A histidine, the only one in its chain, sits in a loop of the target, a DUF4144 family protein from an unclassified Pseudoalteromonas. Around it lies a site made of leucines, small polar residues and many acidic side chains.

Target sequence: MAKKPYPRLLVLDQSIEFIDSEETFNDSLHGLDEATKRDTFYILEDGQCFDLAGNKVTTLGMAELTALVQQQLIAEGQCCVSKLQLQDVSQAFSLLSEWA

Starting design, a helical minibinder of 89 residues: SKMLALALRILRTLEALFEAVAGRMSEEDRARIRQLFREFEALIAATQGLSPQEQFRAYYTKLLQFRRVFRRAGLREEFREATYSIFDN

Structure prediction before any mutation:
């Protein structure tokens, strides 16, 4: 079945980024070495996770996802995010899309 | 080292880009870019002694932070054109 391919969240090392198009997705991966690509995955709006080859991988727990989003918002200059606790995946999309 | 050379190439590239386009950015975005430069210089110093893979991931991740600022400023293509050759793809 066709899945809506965008938006998605790209998880690269300890960063997480809102991606709204294939062009932006490819830009975020340009120049990345193969070892790092093997550890990279993306998250669809339903919370399912896939590696860059398109294989389904284990979904993130909400604590893990919260930590990634907190770290990214801090890196973007947001303060006072240490109390953030995501209730669902859609909150991650909402918070990260503000700057897309 | 190879990773230090990469980090310095990224830094020089971004400094040249910023100098060329700063007038098209908001003051908020310019201030963020200047902070990112300070963070990157500190990151280069802090990552000496780590493995090449750890250094690469740190520098690549920092580059992505710069990209988000240029992208929200409407300078996506300028950033892409300036940085595309950094990784020899």
């Amino acid at each position: 079945m066709a899945k809506k391919p965008y938006p998605r969240l790209l998880v690269l090392d300890q960063s997480i980024e809102f991606i709204d198009s294939e062009e932006t997705f490819n830009d975020s991966l340009h120049g990345l070495d193969e070892a790092t690509k093997r550890d990279t995955f993306y998250i669809l709006e339903d919370g399912q996770c896939f590696d860059l080859a398109g294989n389904k991988v284990t979904t993130l727990g909400m604590a893990e996802l919260t930590a990634l989003v907190q770290q990214q918002l801090i890196a973007e200059g947001q303060c006072c995010v240490s109390k953030l606790q995501l209730q669902d995946v859609s909150q991650a999309f909402s918070l990260l899309s503000e700057w897309a | 080292s190879k990773m230090l050379a990469l980090a310095l190439r990224i830094l020089r590239t971004l400094e040249a880009l910023f100098e060329a386009v700063a007038g098209r950015m908001s003051e908020e975005d310019r201030a963020r870019i200047r902070q990112l430069f300070r963070e990157f210089e500190a990151l280069i110093a802090a990552t000496q002694g780590l493995s090449p893979q750890e250094q690469f991931r740190a520098y690549y991740t920092k580059l992505l932070q710069f990209r988000r600022v240029f992208r929200r400023a409407g300078l996506r293509e300028e950033f892409r054109e300036a940085t595309y050759s950094i990784f020899d793809n």

The structures were all modelled, and every verdict on binding was a computed judgment of the modelled interface, with nothing measured. Each trial made one mutation in the best design so far and was compared with that design.

## Trial 1: F87N

F87N replaced Phe87, which lay in the binder's fourth helix and packed against the target's Gly31. Predicted affinity fell sharply, and the starting design was kept. The variant could not be placed on the target with confidence. Glycine leaves its backbone exposed for a flat ring to cover, something a small, polar asparagine probably did poorly.

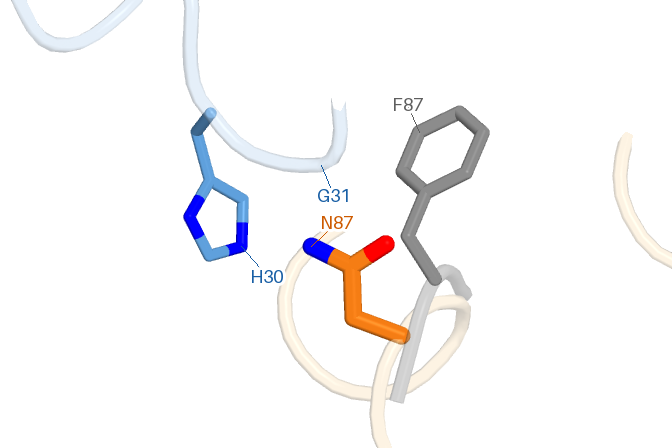
F87N laid onto the earlier design's pose, with the old side chain in gray, the new one in orange and the target's His30 and Gly31 in blue. Here and below, any dashes link polar atoms that lie close in one sampled model; only those that persist from model to model count as bonds in the text.

## Trial 2: R67Q

R67Q changed an arginine in the binder's third helix that formed a salt bridge with the target's Glu17 and both packed on and hydrogen-bonded to Ser28. The mutation was expected to enhance affinity greatly and was carried forward.

Gln67 gave up the salt bridge but kept a hydrogen bond to Ser28, and it lay against Asp27, bonding to its backbone. The binder's Arg71 also came to rest on the target's Thr24. A shorter, neutral amide may have fitted this spot better, especially since Arg71 already supplied a charge for Glu17.

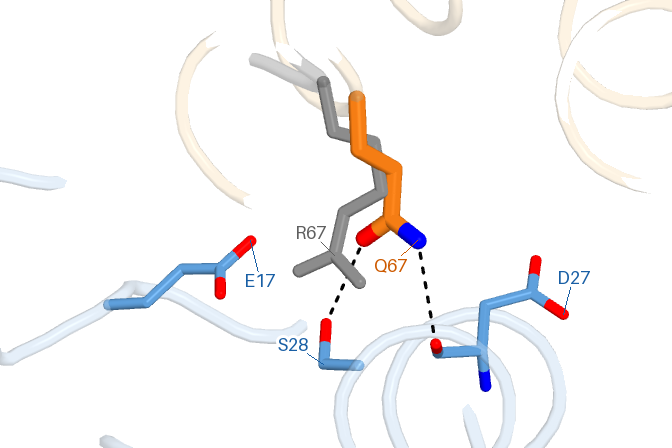
R67Q beside the target's Glu17, Asp27 and Ser28.

## Trial 3: Y60H

Y60H put a smaller ring in the third helix, where Tyr60 packed on the target's Leu12 and Leu32 and hydrogen-bonded to the backbone of Ser28 and His30. This was predicted to destabilize the complex severely, so tyrosine stayed.

The new histidine held on to Leu32 and the His30 backbone but lost Leu12 and Ser28. Salt bridges from the binder's Arg57 to Asp13 and from its Arg68 to Glu17 also disappeared. Histidine was probably too short to span the pocket.

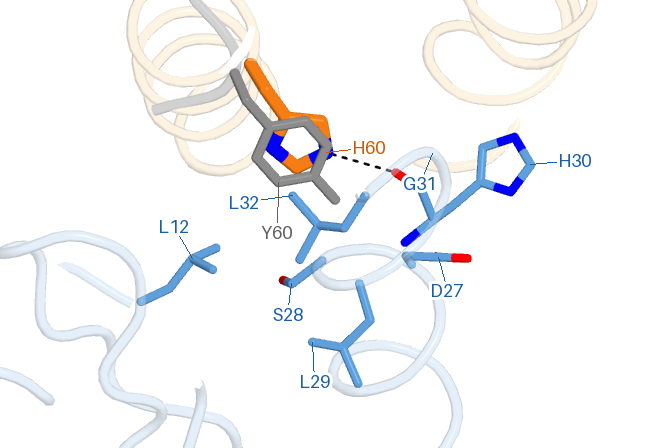
Y60H among the target's Leu12 and residues Asp27 through Leu32.

## Trial 4: Q65E

Q65E added a negative charge at Gln65, a third-helix residue that only grazed the target's Ala75 and Glu76. It was expected to hurt badly and was dropped. No reliable binding arrangement emerged. Glutamate has nearly the shape of glutamine, so repulsion from Glu76 was the likeliest cause.

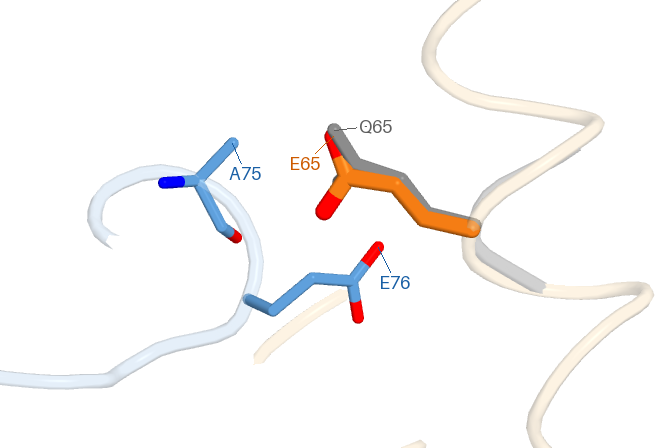
Q65E laid onto the earlier design's pose, near the target's Ala75 and Glu76.

## Trial 5: T61V

T61V exchanged a hydroxyl for a methyl group at Thr61, which sat in the third helix in faint contact with the target's Leu12 and Ser15. Predicted affinity rose, and the variant became the best design so far.

Val61 packed on Ser15, and the binder's Glu77 no longer sat close to the like-charged Glu23 of the target. A nonpolar side chain of the same size may have been easier to bury against the target's strands.

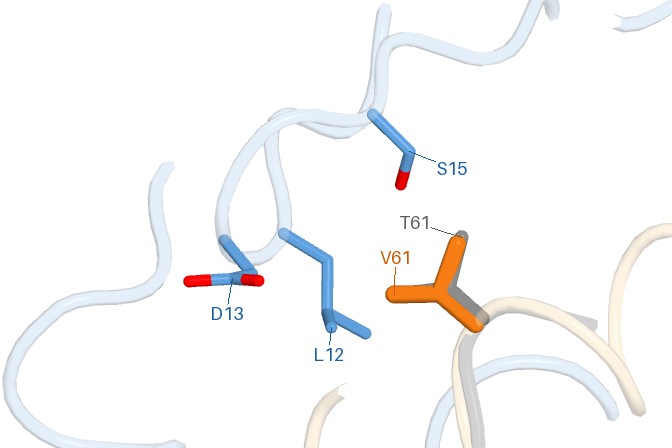
T61V next to the target's Leu12, Asp13 and Ser15.

## Trial 6: Y60H

Y60H was tried again, now with Val61 next door. Here Tyr60 packed on the target's Leu12, Ser28 and Leu32 and hydrogen-bonded to the backbone of Ser28, Leu29 and His30. The mutation was predicted to be very harmful and was discarded.

Histidine again kept only Leu32 and the His30 backbone. The binder's Arg57 came away from Asp13, and its Gln67 lost the bond to the Asp27 backbone. Both attempts suggested that shortening this side chain loosened neighbouring contacts too.

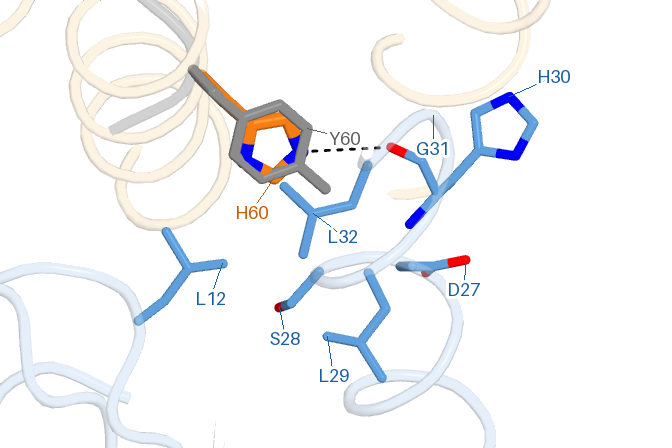
Y60H in the Val61 design, with the target's Leu12 and Asp27 through Leu32.

## Trial 7: P52G

P52G replaced Pro52, at the start of the third helix, which had no lasting contact with the target. Predicted affinity hardly moved, and proline was retained. Glycine made no steady contact either, and its extra flexibility apparently mattered little this far from the interface.

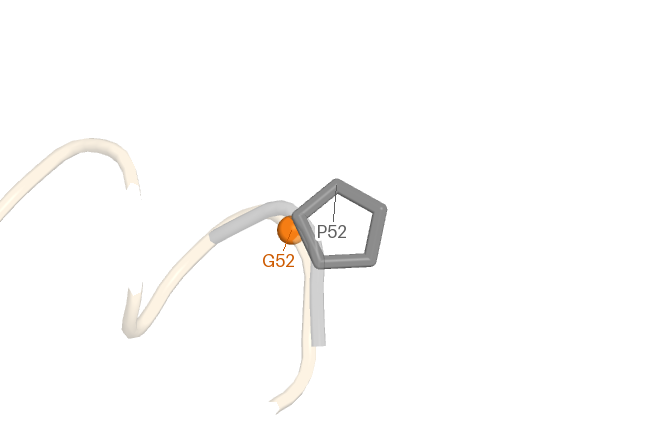
P52G, with no target residue close enough to be drawn.

## Trial 8: Q65E

Q65E returned, this time in the design carrying Val61, where Gln65 still just brushed the target's Ala75 and Glu76. A steep drop in predicted affinity ruled it out. Once more the binder had no dependable placement, consistent with charge repulsion reaching beyond the range of close packing.

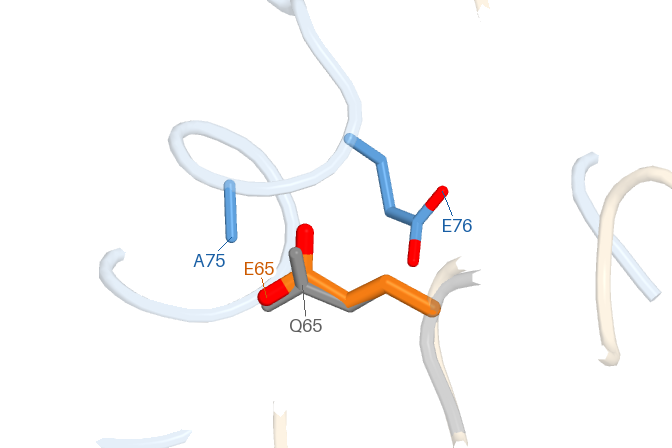
Q65E laid onto the Val61 design's pose, beside the target's Ala75 and Glu76.

## Trial 9: R71Q

R71Q removed the charge of Arg71, a third-helix residue that formed a salt bridge with the target's Glu17 and packed on Thr24. It was expected to reduce affinity greatly and was not kept. The modelled complex became uncertain, plausibly because glutamine lacked arginine's reach and charged tip. The same swap had been favored at position 67, so its value depended on the surroundings.

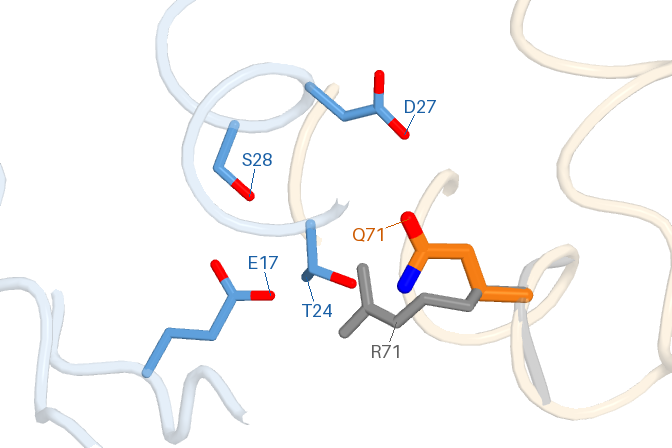
R71Q laid onto the earlier design's pose, facing the target's Glu17, Thr24, Asp27 and Ser28.

## Trial 10: A42E

A42E placed an acid in the second helix, where Ala42 made no steady contact with the target. The mutation was predicted to be harmless, but with no gain it was left behind. Glu42 also stayed clear of the target, although the binder's Glu77 moved back near Glu23. Distance from the acidic site probably made this added charge tolerable.

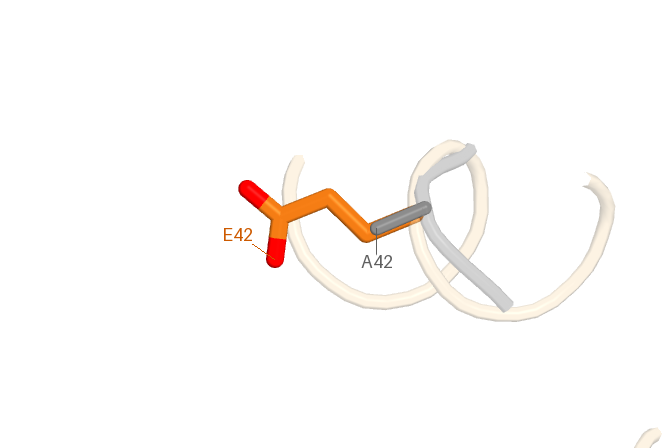
A42E, with no target residue near enough to appear.

## Trial 11: Y60F

Y60F removed just the hydroxyl from Tyr60, the residue that packed on the target's Leu12, Ser28 and Leu32 and bonded to the backbone from Ser28 to His30. Predicted affinity plunged, and tyrosine remained. No trustworthy pose was found. Since the ring was unchanged, the hydroxyl's hydrogen bonds appeared crucial. With the histidine trials, this pointed to a need for a polar tip at just the right distance.

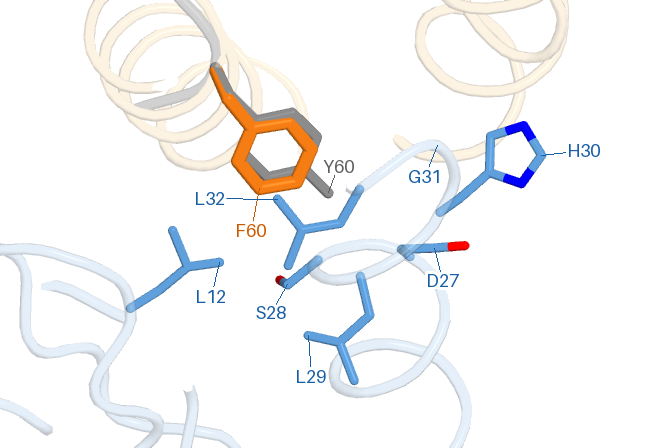
Y60F laid onto the earlier design's pose, among the target's Leu12 and Asp27 through Leu32.

## Trial 12: R71K

R71K kept a positive charge where Arg71 paired with the target's Glu17 and leaned on Thr24. The change was predicted to destabilize the complex greatly and was set aside. The lysine variant could not be docked convincingly, so charge alone seemed insufficient. Arginine's longer reach and flat guanidinium group may have let it serve both target residues at once.

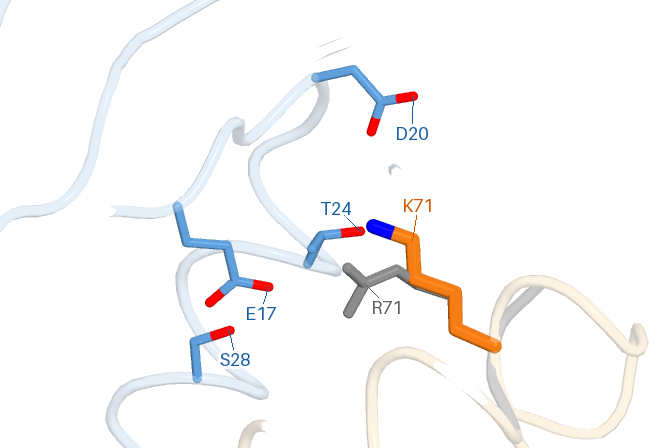
R71K laid onto the earlier design's pose, with the target's Glu17, Asp20, Thr24 and Ser28.

## Trial 13: R71N

R71N substituted a short amide for the same arginine, the partner of the target's Glu17 and Thr24. This was expected to hurt severely, and Arg71 stayed. The binder's position was again unresolved. Like glutamine and lysine, asparagine lacked the long guanidinium-tipped side chain that this position seemed to require.

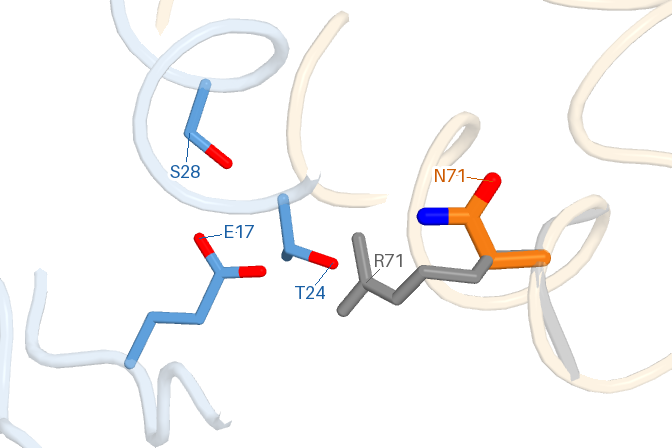
R71N laid onto the earlier design's pose, near the target's Glu17, Thr24 and Ser28.

## Trial 14: R68Q

R68Q neutralized Arg68 in the third helix, which packed on and formed salt bridges with both Glu17 and Glu76 of the target. Predicted affinity fell a long way, and the mutation was rejected. No well-defined complex resulted. Arginine had linked an acid on a strand to an acid on a helix, and a neutral amide probably left those charges poorly compensated.

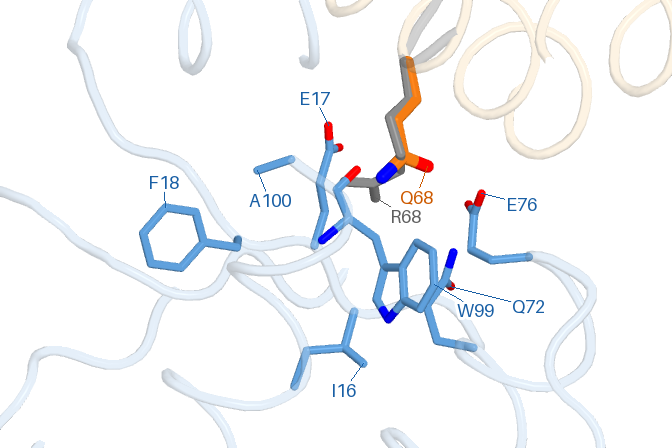
R68Q laid onto the earlier design's pose, with target residues including Glu17, Gln72, Glu76 and Trp99.

## Trial 15: L63K

L63K introduced a positive charge at Leu63, a third-helix residue without steady target contacts. The mutation was expected to help and was carried forward.

Lys63 only skimmed the target's Asp27 and His30, while the binder's Gln67 lost its bond to the Asp27 backbone. These contacts did not explain the gain, though general attraction to the acidic surface may have contributed.

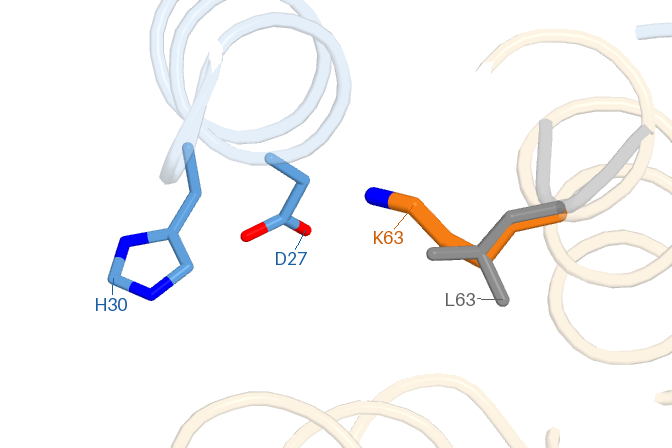
L63K near the target's Asp27 and His30.

## Trial 16: R32K

R32K altered Arg32 in the second helix, which hydrogen-bonded to the backbone of the target's Ala75 and made packing and salt-bridge contacts with Glu76. Predicted affinity was essentially unchanged, so arginine was kept. Lys32 preserved the backbone bond but lost Glu76. That pairing may have been dispensable because the binder's Arg68 also engaged Glu76.

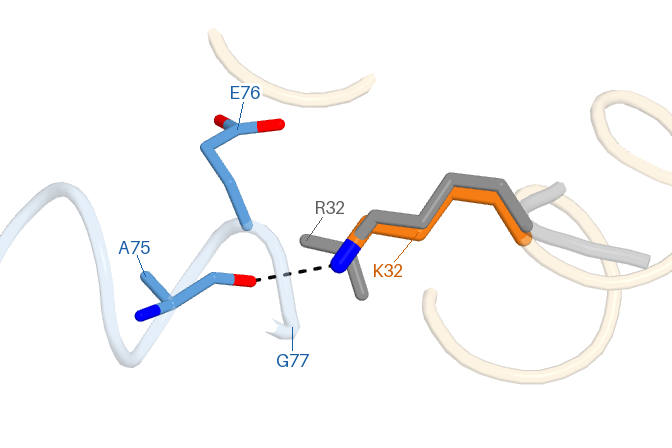
R32K beside the target's Ala75, Glu76 and Gly77.

## The resulting design

The best design overall combined R67Q, T61V and L63K. It had a confidently modelled interface and was predicted to bind far better than the starting design.

Final sequence: SKMLALALRILRTLEALFEAVAGRMSEEDRARIRQLFREFEALIAATQGLSPQEQFRAYYVKKLQFQRVFRRAGLREEFREATYSIFDN

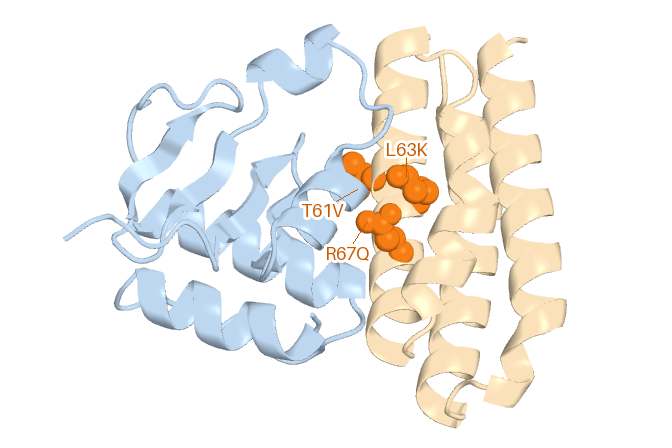
The final complex, with the target in pale blue, the binder in pale orange and the side chains that differ from the start as orange spheres.

## What this target wants

The predictions favored a third helix anchored by tyrosine at position 60, with its ring against the target's leucines and its hydroxyl at the backbone near His30. They called for arginine at 68, between Glu17 and Glu76, and at 71, between Glu17 and Thr24. Phenylalanine was preferred at 87, which covered Gly31 in the starting design.

Around these anchors, the models favored neutral glutamine at 67, valine at 61 and lysine at 63, although the last two held no steady contacts in the final model. Position 32 accepted either arginine or lysine. The binder's Phe56, Arg57, Leu64, Arg76, Arg80, Tyr84 and Asp88 also contacted the target, but their importance went untested.

The changes predicted to cost most were shortening Tyr60 or removing its hydroxyl, replacing Arg68 or Arg71 (even with lysine at 71), trading Phe87 for a small polar residue, and placing an acid at 65, near the target's Glu76.